The target is the beta subunit of nitrile hydratase from the bacterium Lentzea tibetensis; the sequence used may be only one domain of it. Nitrile hydratases convert nitriles into amides. The binder is a minibinder of 94 residues.

Target sequence: MFQVGDRVRTSAAAVPHHTRLPAYARGCAGTVVGVEGRWPLADARAQGAVVVQPVYTVRFSASELFGAGSHSVTLSMWEEYLT

Starting binder sequence: QEEISLEELEKEARKVFGDKEIYILPMEDGVGFAIAVDENGKLDIFDPYSPFKDEKEKELARELIDLLKNSDEYDFTPAQKEELISFFENIIAQ

The predicted pose of the binder on its target:
Amino acid sequence: MFQVGDRVRTSAAAVPHHTRLPAYARGCAGTVVGVEGRWPLADARAQGAVVVQPVYTVRFSASELFGAGSHSVTLSMWEEYLT
Amino acid sequence: QEEISLEELEKEARKVFGDKEIYILPMEDGVGFAIAVDENGKLDIFDPYSPFKDEKEKELARELIDLLKNSDEYDFTPAQKEELISFFENIIAQ
């Protein structure tokens, strides 16, 4: 369970199934900036299951994602994707 | 495997960005990105769909790059356009 202001890191593992964790954001550190509620996890639905998890709004700097840039990227991150 | 509609993208982007000025960059298949500009001119990009699994989706992203290079449709500064183009080039390279 995370809260606004927490520093989090996304999963680094590449997966062969459908997922909502963008490849460019794997293994990256970001900051929780919002809590979106509980939503079904696409990874589980792709395998025929219904798993509901908290979803967080997480902001990443472009330098963290790409090594350069001054912009940020904000993503909806299921709790399973974060540590 | 439902794609988000442009109307739904706008609604979700408003939740993420609050009262910030938002621009929508639609892709041909109804998928897109929402861009907020903060009070300092800094961009924040909301990517609610994780495409880029195949060459079709990458080609749509290349079309957005061409739009940004060749159009004044959006009120982005040259520096902001360069930042957005860099973002799309980086995710296409994935």

The target site combines an exposed strand, S72 to S76, with neighbouring strand residues T57 and R59, the loops H18 to Y24 and G69 to H71, and the helix residues R45 and F66. It therefore offers backbone for strand pairing, positive charge at R20 and R59, and aromatic surface at Y24 and F66.

In the starting model, the binder's strand 3 runs along the target strand, with L43, I45 and D47 making backbone-backbone hydrogen bonds to S72 and T74. Binder D44, on the same strand, reaches target R59, S72 and T74. Binder helix 3 covers the other part of the site: E83 bonds to target S70 and H71, while F87, N90 and I91 lie against Y24 and F66. A binder loop, P48 to S50, sits near target R20 and P22.

Everything described here, structures and outcomes alike, comes from computation; no binding has been measured in an assay.

## Variant 1: F52->E

The modelled interaction gets stronger, so this mutation is carried forward. Binder residue 52 sits in the loop after strand 3, and neither the old phenylalanine nor the new glutamate holds a lasting contact with the target. Elsewhere, binder E83 gains packing on target S70, while S50 loses P22 and F87 loses Y24. These shifts do not explain the gain.

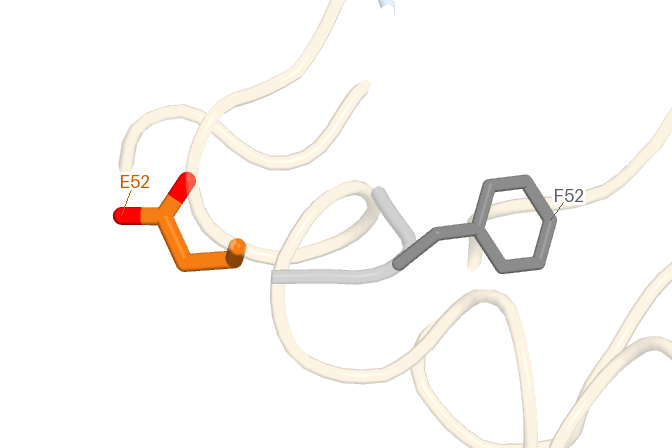
Close-up of F52->E with the old binder laid onto the new pose, old side chain gray and new one orange; no target residue (blue) is close enough to be drawn. Only one of the repeated predictions is pictured each time, with dashes for its possible hydrogen bonds; the text goes by what most predictions agree on, which may be fewer bonds.

## Variant 2: D54->N

Compared with the best design so far, the modelled interaction is essentially unchanged, and the mutation is not kept. Binder residue 54 lies in helix 2, where neither aspartate nor asparagine has a steady target contact. Removing a negative charge here probably matters little because the side chain does no clear work at the interface.

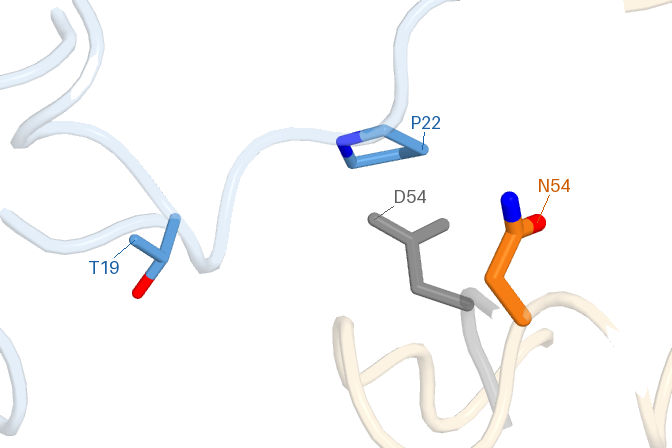
Close-up of D54->N, with target residues T19 and P22.

## Variant 3: E83->Q

The modelled interaction stays level, and E83 remains in the best design so far. This binder residue is on helix 3, facing the target's G69 to H71 loop. Glutamate hydrogen-bonds to the side chains of S70 and H71 and to the backbone of S70, and also packs on S70. Glutamine gives up those bonds and rests on H71 instead, while binder D44 gains packing on R59. Glutamine is neutral but similar in size and still polar, which may be why the change is tolerated.

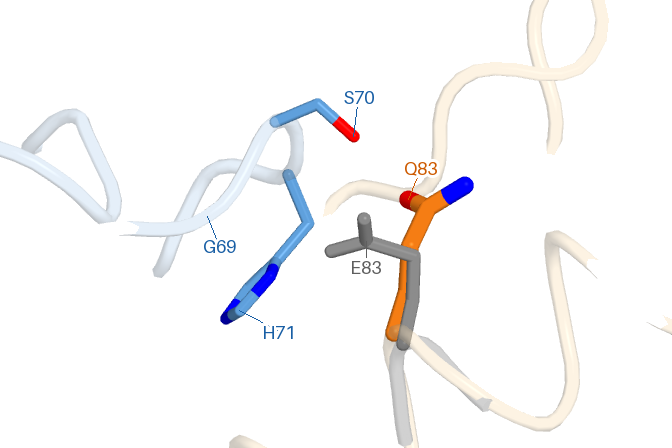
Close-up of E83->Q, with target residues G69, S70 and H71.

## Variant 4: E57->I

No real change appears in the modelled interaction, so the mutation is left out. Binder residue 57 is on helix 2, at the margin of the interface. Its glutamate only grazes target Y24, and the isoleucine has no steady contact at all. With so little contact to lose, a neutral result is unsurprising.

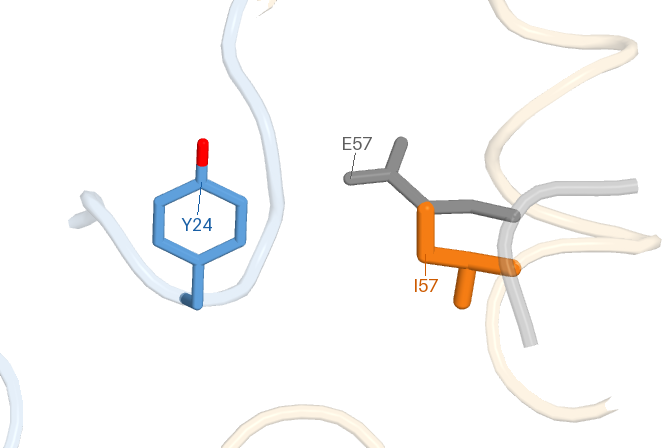
Close-up of E57->I, with target residue Y24.

## Variant 5: E2->K

The modelled interaction holds steady, and E2 is retained. Binder residue 2 is in the loop at the start of the chain, where glutamate lightly touches target R20. Lysine loses even that touch, plausibly because two positive charges repel. The faint original contact seems to have contributed little.

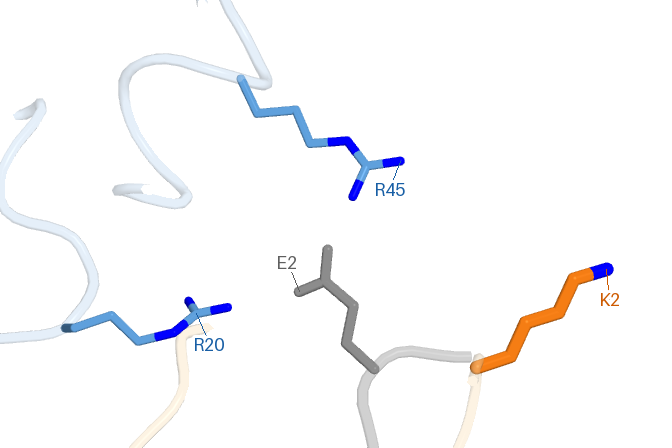
Close-up of E2->K, with target residues R20 and R45.

## Variant 6: I91->L

This variant comes out about even with the best design so far, and I91 stays. The binder residue is near the end of helix 3, and its isoleucine packs on target Y24. Leucine, equally greasy and the same size, loses that steady contact without a predicted penalty. The contact therefore looks dispensable in the model.

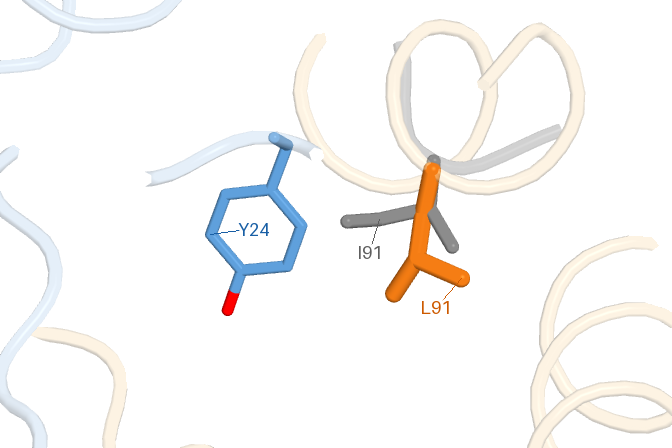
Close-up of I91->L, with target residue Y24.

## Variant 7: D44->Y

The modelled interaction neither gains nor loses appreciably, so D44 is kept. In the middle of binder strand 3, the aspartate makes a salt bridge to target R59 and hydrogen bonds to S72 and T74. Tyrosine trades all of these for packing on R59. Its neighbours I45 and F46 gain packing on target V73 and T74, respectively. A broad aromatic ring against arginine may compensate for the lost charge pairing.

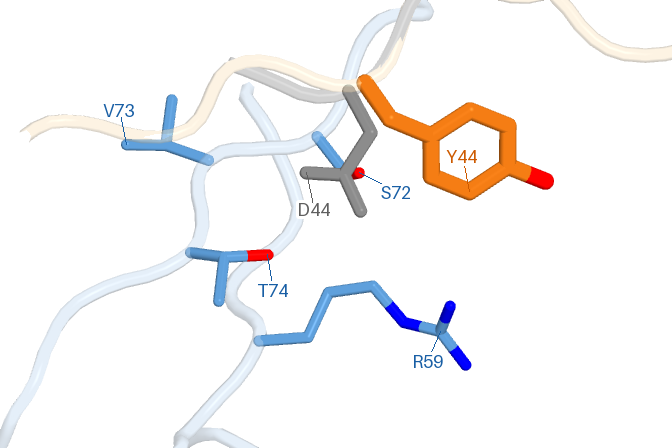
Close-up of D44->Y, with target residues R59, S72, V73 and T74.

## Variant 8: D44->E

Again the modelled interaction is about the same, and the aspartate remains. Glutamate at this strand 3 position keeps the salt bridge to target R59 but loses the hydrogen bonds to S72 and T74. It carries the same charge on a longer side chain, so preserving the charge pairing may be enough to hold the prediction level.

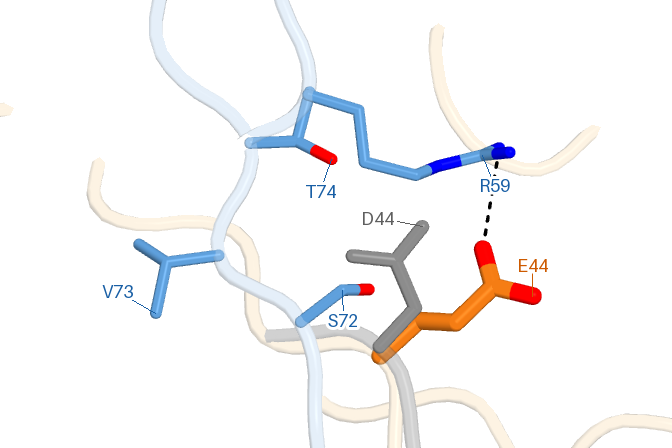
Close-up of D44->E, with target residues R59, S72, V73 and T74.

## Variant 9: E83->R

The modelled interaction gets much weaker, and the mutation is rejected. On binder helix 3, E83 bonds to target S70 and H71 and packs on S70; arginine keeps only a marginal touch on those two residues. Binder F46 gains packing on T74, which does not rescue the variant. Lost hydrogen bonds cannot be the whole story, since E83->Q loses them too. The larger, positively charged side chain is probably a poorer match for this loop.

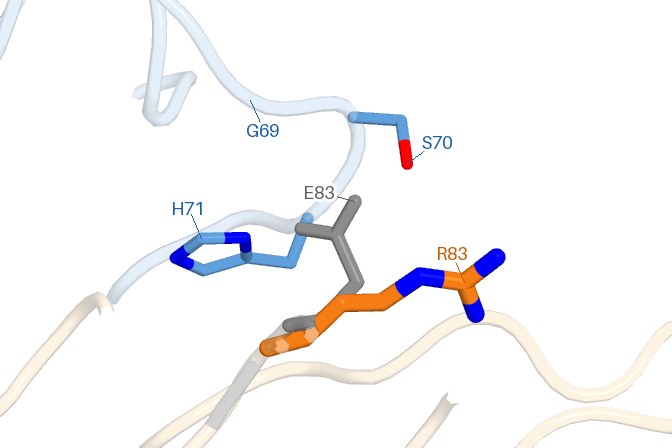
Close-up of E83->R, with target residues G69, S70 and H71.

## Variant 10: E2->D

The modelled interaction is roughly unchanged, so E2 stays. Aspartate in the binder's first loop forms a salt bridge with target R20, where glutamate had only a light touch. Opposite charges make that contact sensible, yet it brings no predicted gain. An added salt bridge is not automatically an improvement.

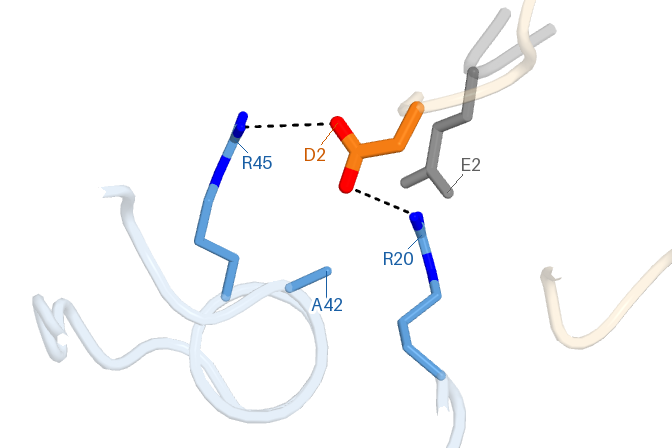
Close-up of E2->D, with target residues R20, A42 and R45.

## Variant 11: E12->R

The modelled interaction gets stronger, and this mutation joins F52->E in the best design so far. Binder residue 12 is on helix 1, where the original glutamate sits near target E36, a residue of the same charge. Arginine removes that clash of like charges and lightly touches target S76. Relief of repulsion is a likely reason for the gain, although the model shows no salt bridge to E36.

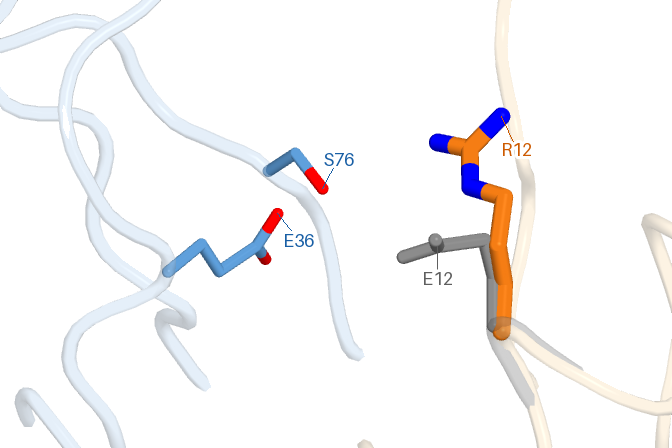
Close-up of E12->R, with target residues E36 and S76.

## Variant 12: N90->L

The modelled interaction gets much weaker, and N90 is retained. This binder residue on helix 3 packs on target F66, and leucine does the same. The visible losses are at binder E83, which gives up packing on G69 and S70 and its hydrogen bond to the S70 backbone. Replacing a polar side chain with a greasy one may disturb the helix's fit, but the direct contact alone does not explain the drop.

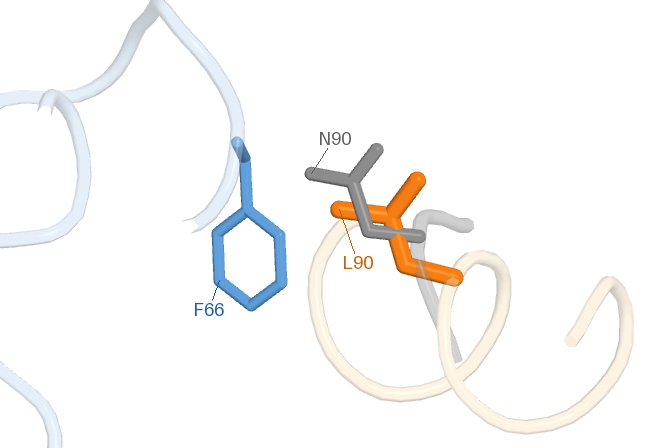
Close-up of N90->L, with target residue F66.

## Variant 13: Y49->D

The modelled interaction gets weaker, so Y49 remains. In the loop after binder strand 3, tyrosine packs on target R20 and P22. Aspartate forms a salt bridge to R20 and packs on R20 and W78, but loses P22. Binder P51 also loses H18 and T19, and E83 loses G69, while D44 gains packing on S72. The new charge pairing apparently does not replace the tyrosine's broad aromatic surface.

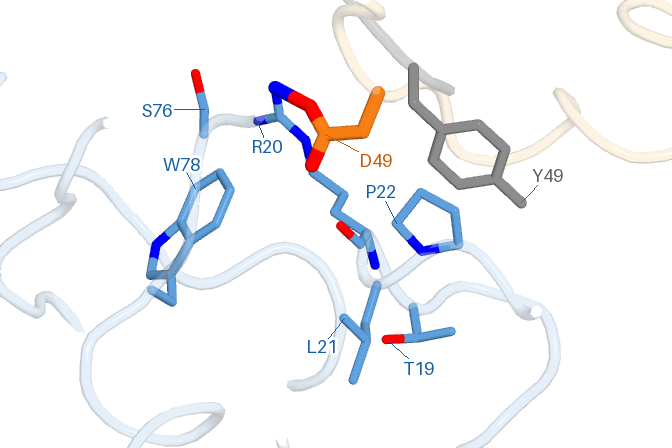
Close-up of Y49->D, with target residues T19, R20, L21, P22, S76 and W78.

## Variant 14: I45->M

A weaker modelled interaction rules this mutation out. Binder residue 45 is on strand 3; methionine keeps the packing on target H71 and the backbone pairing with S72 and T74, and even adds V73. Around it, D44 gains packing on S72, but E2 loses its salt bridge to R20, and D47 loses its backbone pairing with T74 and its packing on L75. The longer, more flexible side chain may unsettle the strand, though its own contacts do not show why.

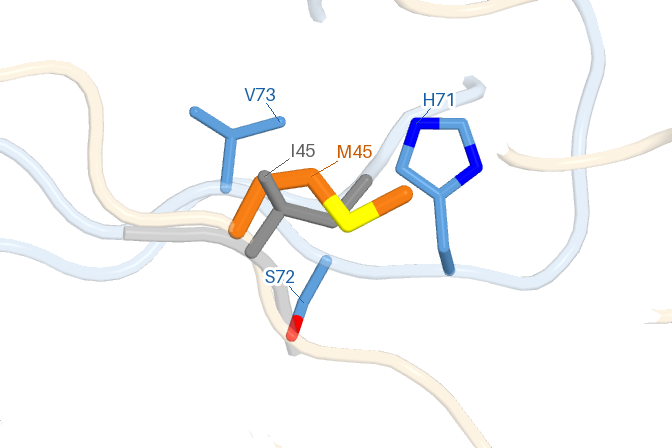
Close-up of I45->M, with target residues H71, S72 and V73.

## Variant 15: D44->F

The modelled interaction gets weaker, and the aspartate is kept. In the best design so far, D44 hydrogen-bonds to target S72 and T74; phenylalanine packs on R59 instead. Binder I45 gains V73, while E2 loses its salt bridge to R20 and P51 loses H18. Tyrosine also packed on R59 without a penalty, so phenylalanine's lack of any polar group may be what counts here.

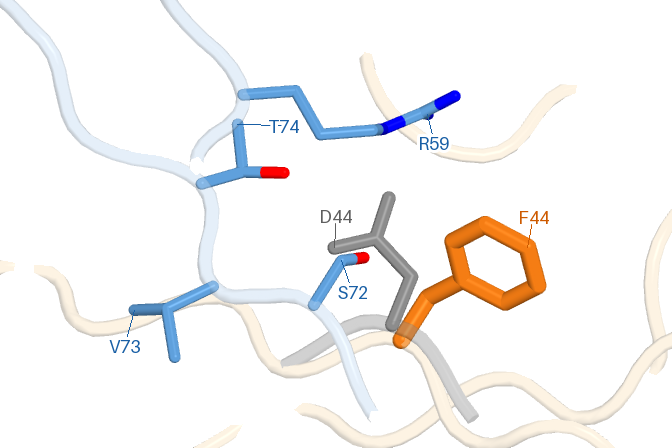
Close-up of D44->F, with target residues R59, S72, V73 and T74.

## Variant 16: E2->R

The modelled interaction barely moves, so E2 stays. In the best design so far, this binder loop residue forms a salt bridge with target R20. Arginine loses it, as expected when two positive charges meet, and makes no steady contact. The salt bridge therefore seems to add little to the prediction.

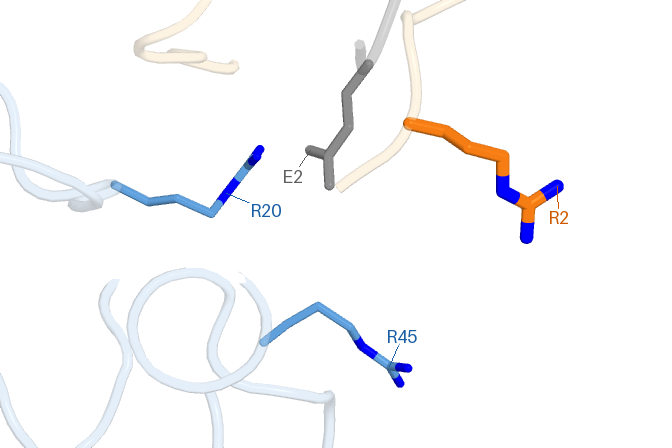
Close-up of E2->R, with target residues R20 and R45.

## Variant 17: F87->V

The modelled interaction gets much weaker, and F87 is retained. From binder helix 3, the phenylalanine packs on target F66, H71 and V73; valine keeps only H71. Binder E83 also loses its packing on G69 and S70 and its hydrogen bond to H71, while D44 gains packing on S72. Valine is smaller and lacks the aromatic ring, so it probably leaves this greasy patch underfilled.

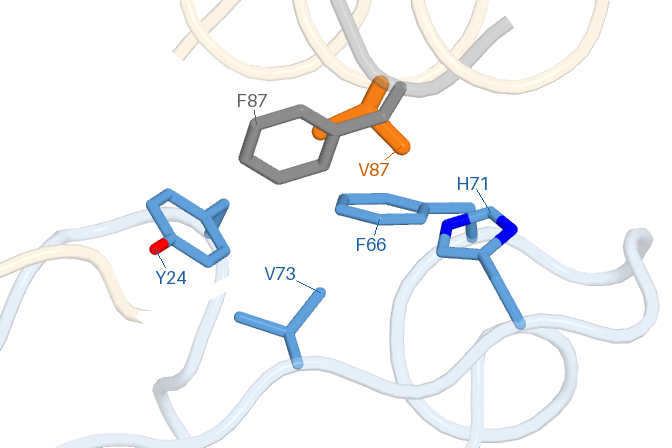
Close-up of F87->V, with target residues Y24, F66, H71 and V73.

## Variant 18: E83->L

The modelled interaction gets much weaker, ruling out leucine. Binder E83 packs on target G69 and S70 and hydrogen-bonds to the side chains and backbone of S70 and H71; leucine only brushes H71. Binder E2 and P51 also lose contacts with the R20 and H18 to T19 region, while D44 gains S72. A nonpolar side chain probably suits this polar loop poorly, in contrast to the tolerated glutamine.

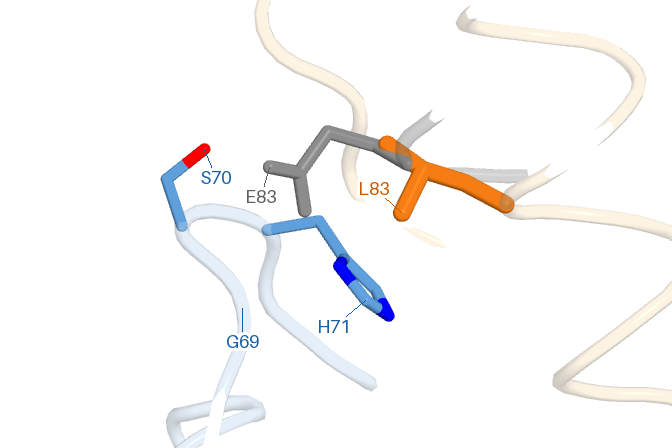
Close-up of E83->L, with target residues G69, S70 and H71.

## Variant 19: K42->M

The modelled interaction is about the same, and K42 is kept. At the start of binder strand 3, lysine barely reaches target S70, whereas methionine packs on it. The backbone of binder Q1 also gains a hydrogen bond to R20. Neither addition brings a predicted benefit, so this edge position appears permissive.

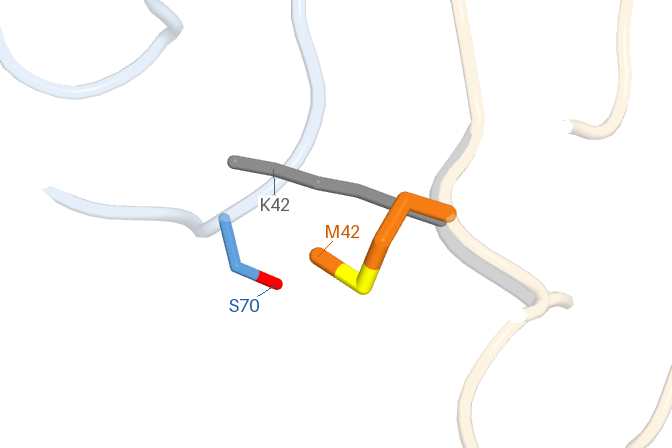
Close-up of K42->M, with target residue S70.

## The best design overall

The best design combines F52->E + E12->R, and its modelled interaction is much stronger than the starting design's. The predicted interface is confident, with the strand pairing and the helix 3 contacts both in place.

Final binder sequence: QEEISLEELEKRARKVFGDKEIYILPMEDGVGFAIAVDENGKLDIFDPYSPEKDEKEKELARELIDLLKNSDEYDFTPAQKEELISFFENIIAQ

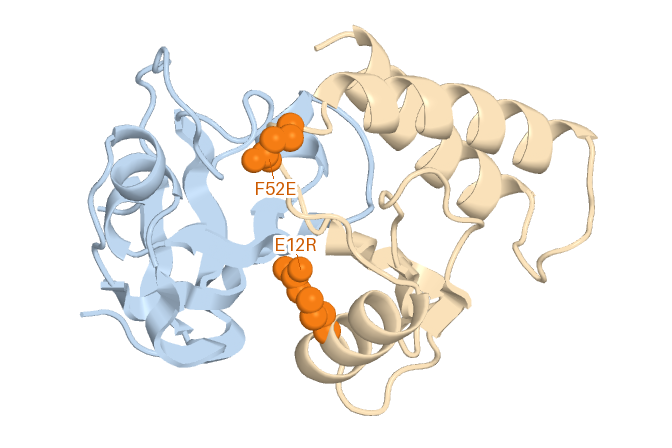
The whole final complex, with the target pale blue, the binder pale orange, and the side chains that differ from the start shown as orange spheres.

## What this target wants from a binder

The predictions favor a binder strand paired with target S72 to T74, backed by a helix over Y24, F66 and the G69 to H71 loop. On that helix, position 87 favors a large aromatic side chain over valine. Position 83 favors glutamate or glutamine; arginine and leucine are both predicted to be much weaker. Position 90 favors asparagine over leucine, for reasons the contacts only partly show.

On the strand, isoleucine is favored over methionine at 45. Position 44 accepts aspartate, glutamate or tyrosine near target R59, but not phenylalanine. In the following loop, tyrosine at 49 is preferred to aspartate, even though aspartate gains a salt bridge to R20.

Charge matters near target E36: arginine at binder position 12 is favored over glutamate. Glutamate is also favored over phenylalanine at 52, though the reason remains unclear; in the final model it packs on H18. Positions 2, 42, 54, 57 and 91 tolerate the changes tried, so they offer room for other design needs. The predictions advise against greasy substitutions at 83 and 90, shrinking the aromatic at 87, and counting each new contact as a gain.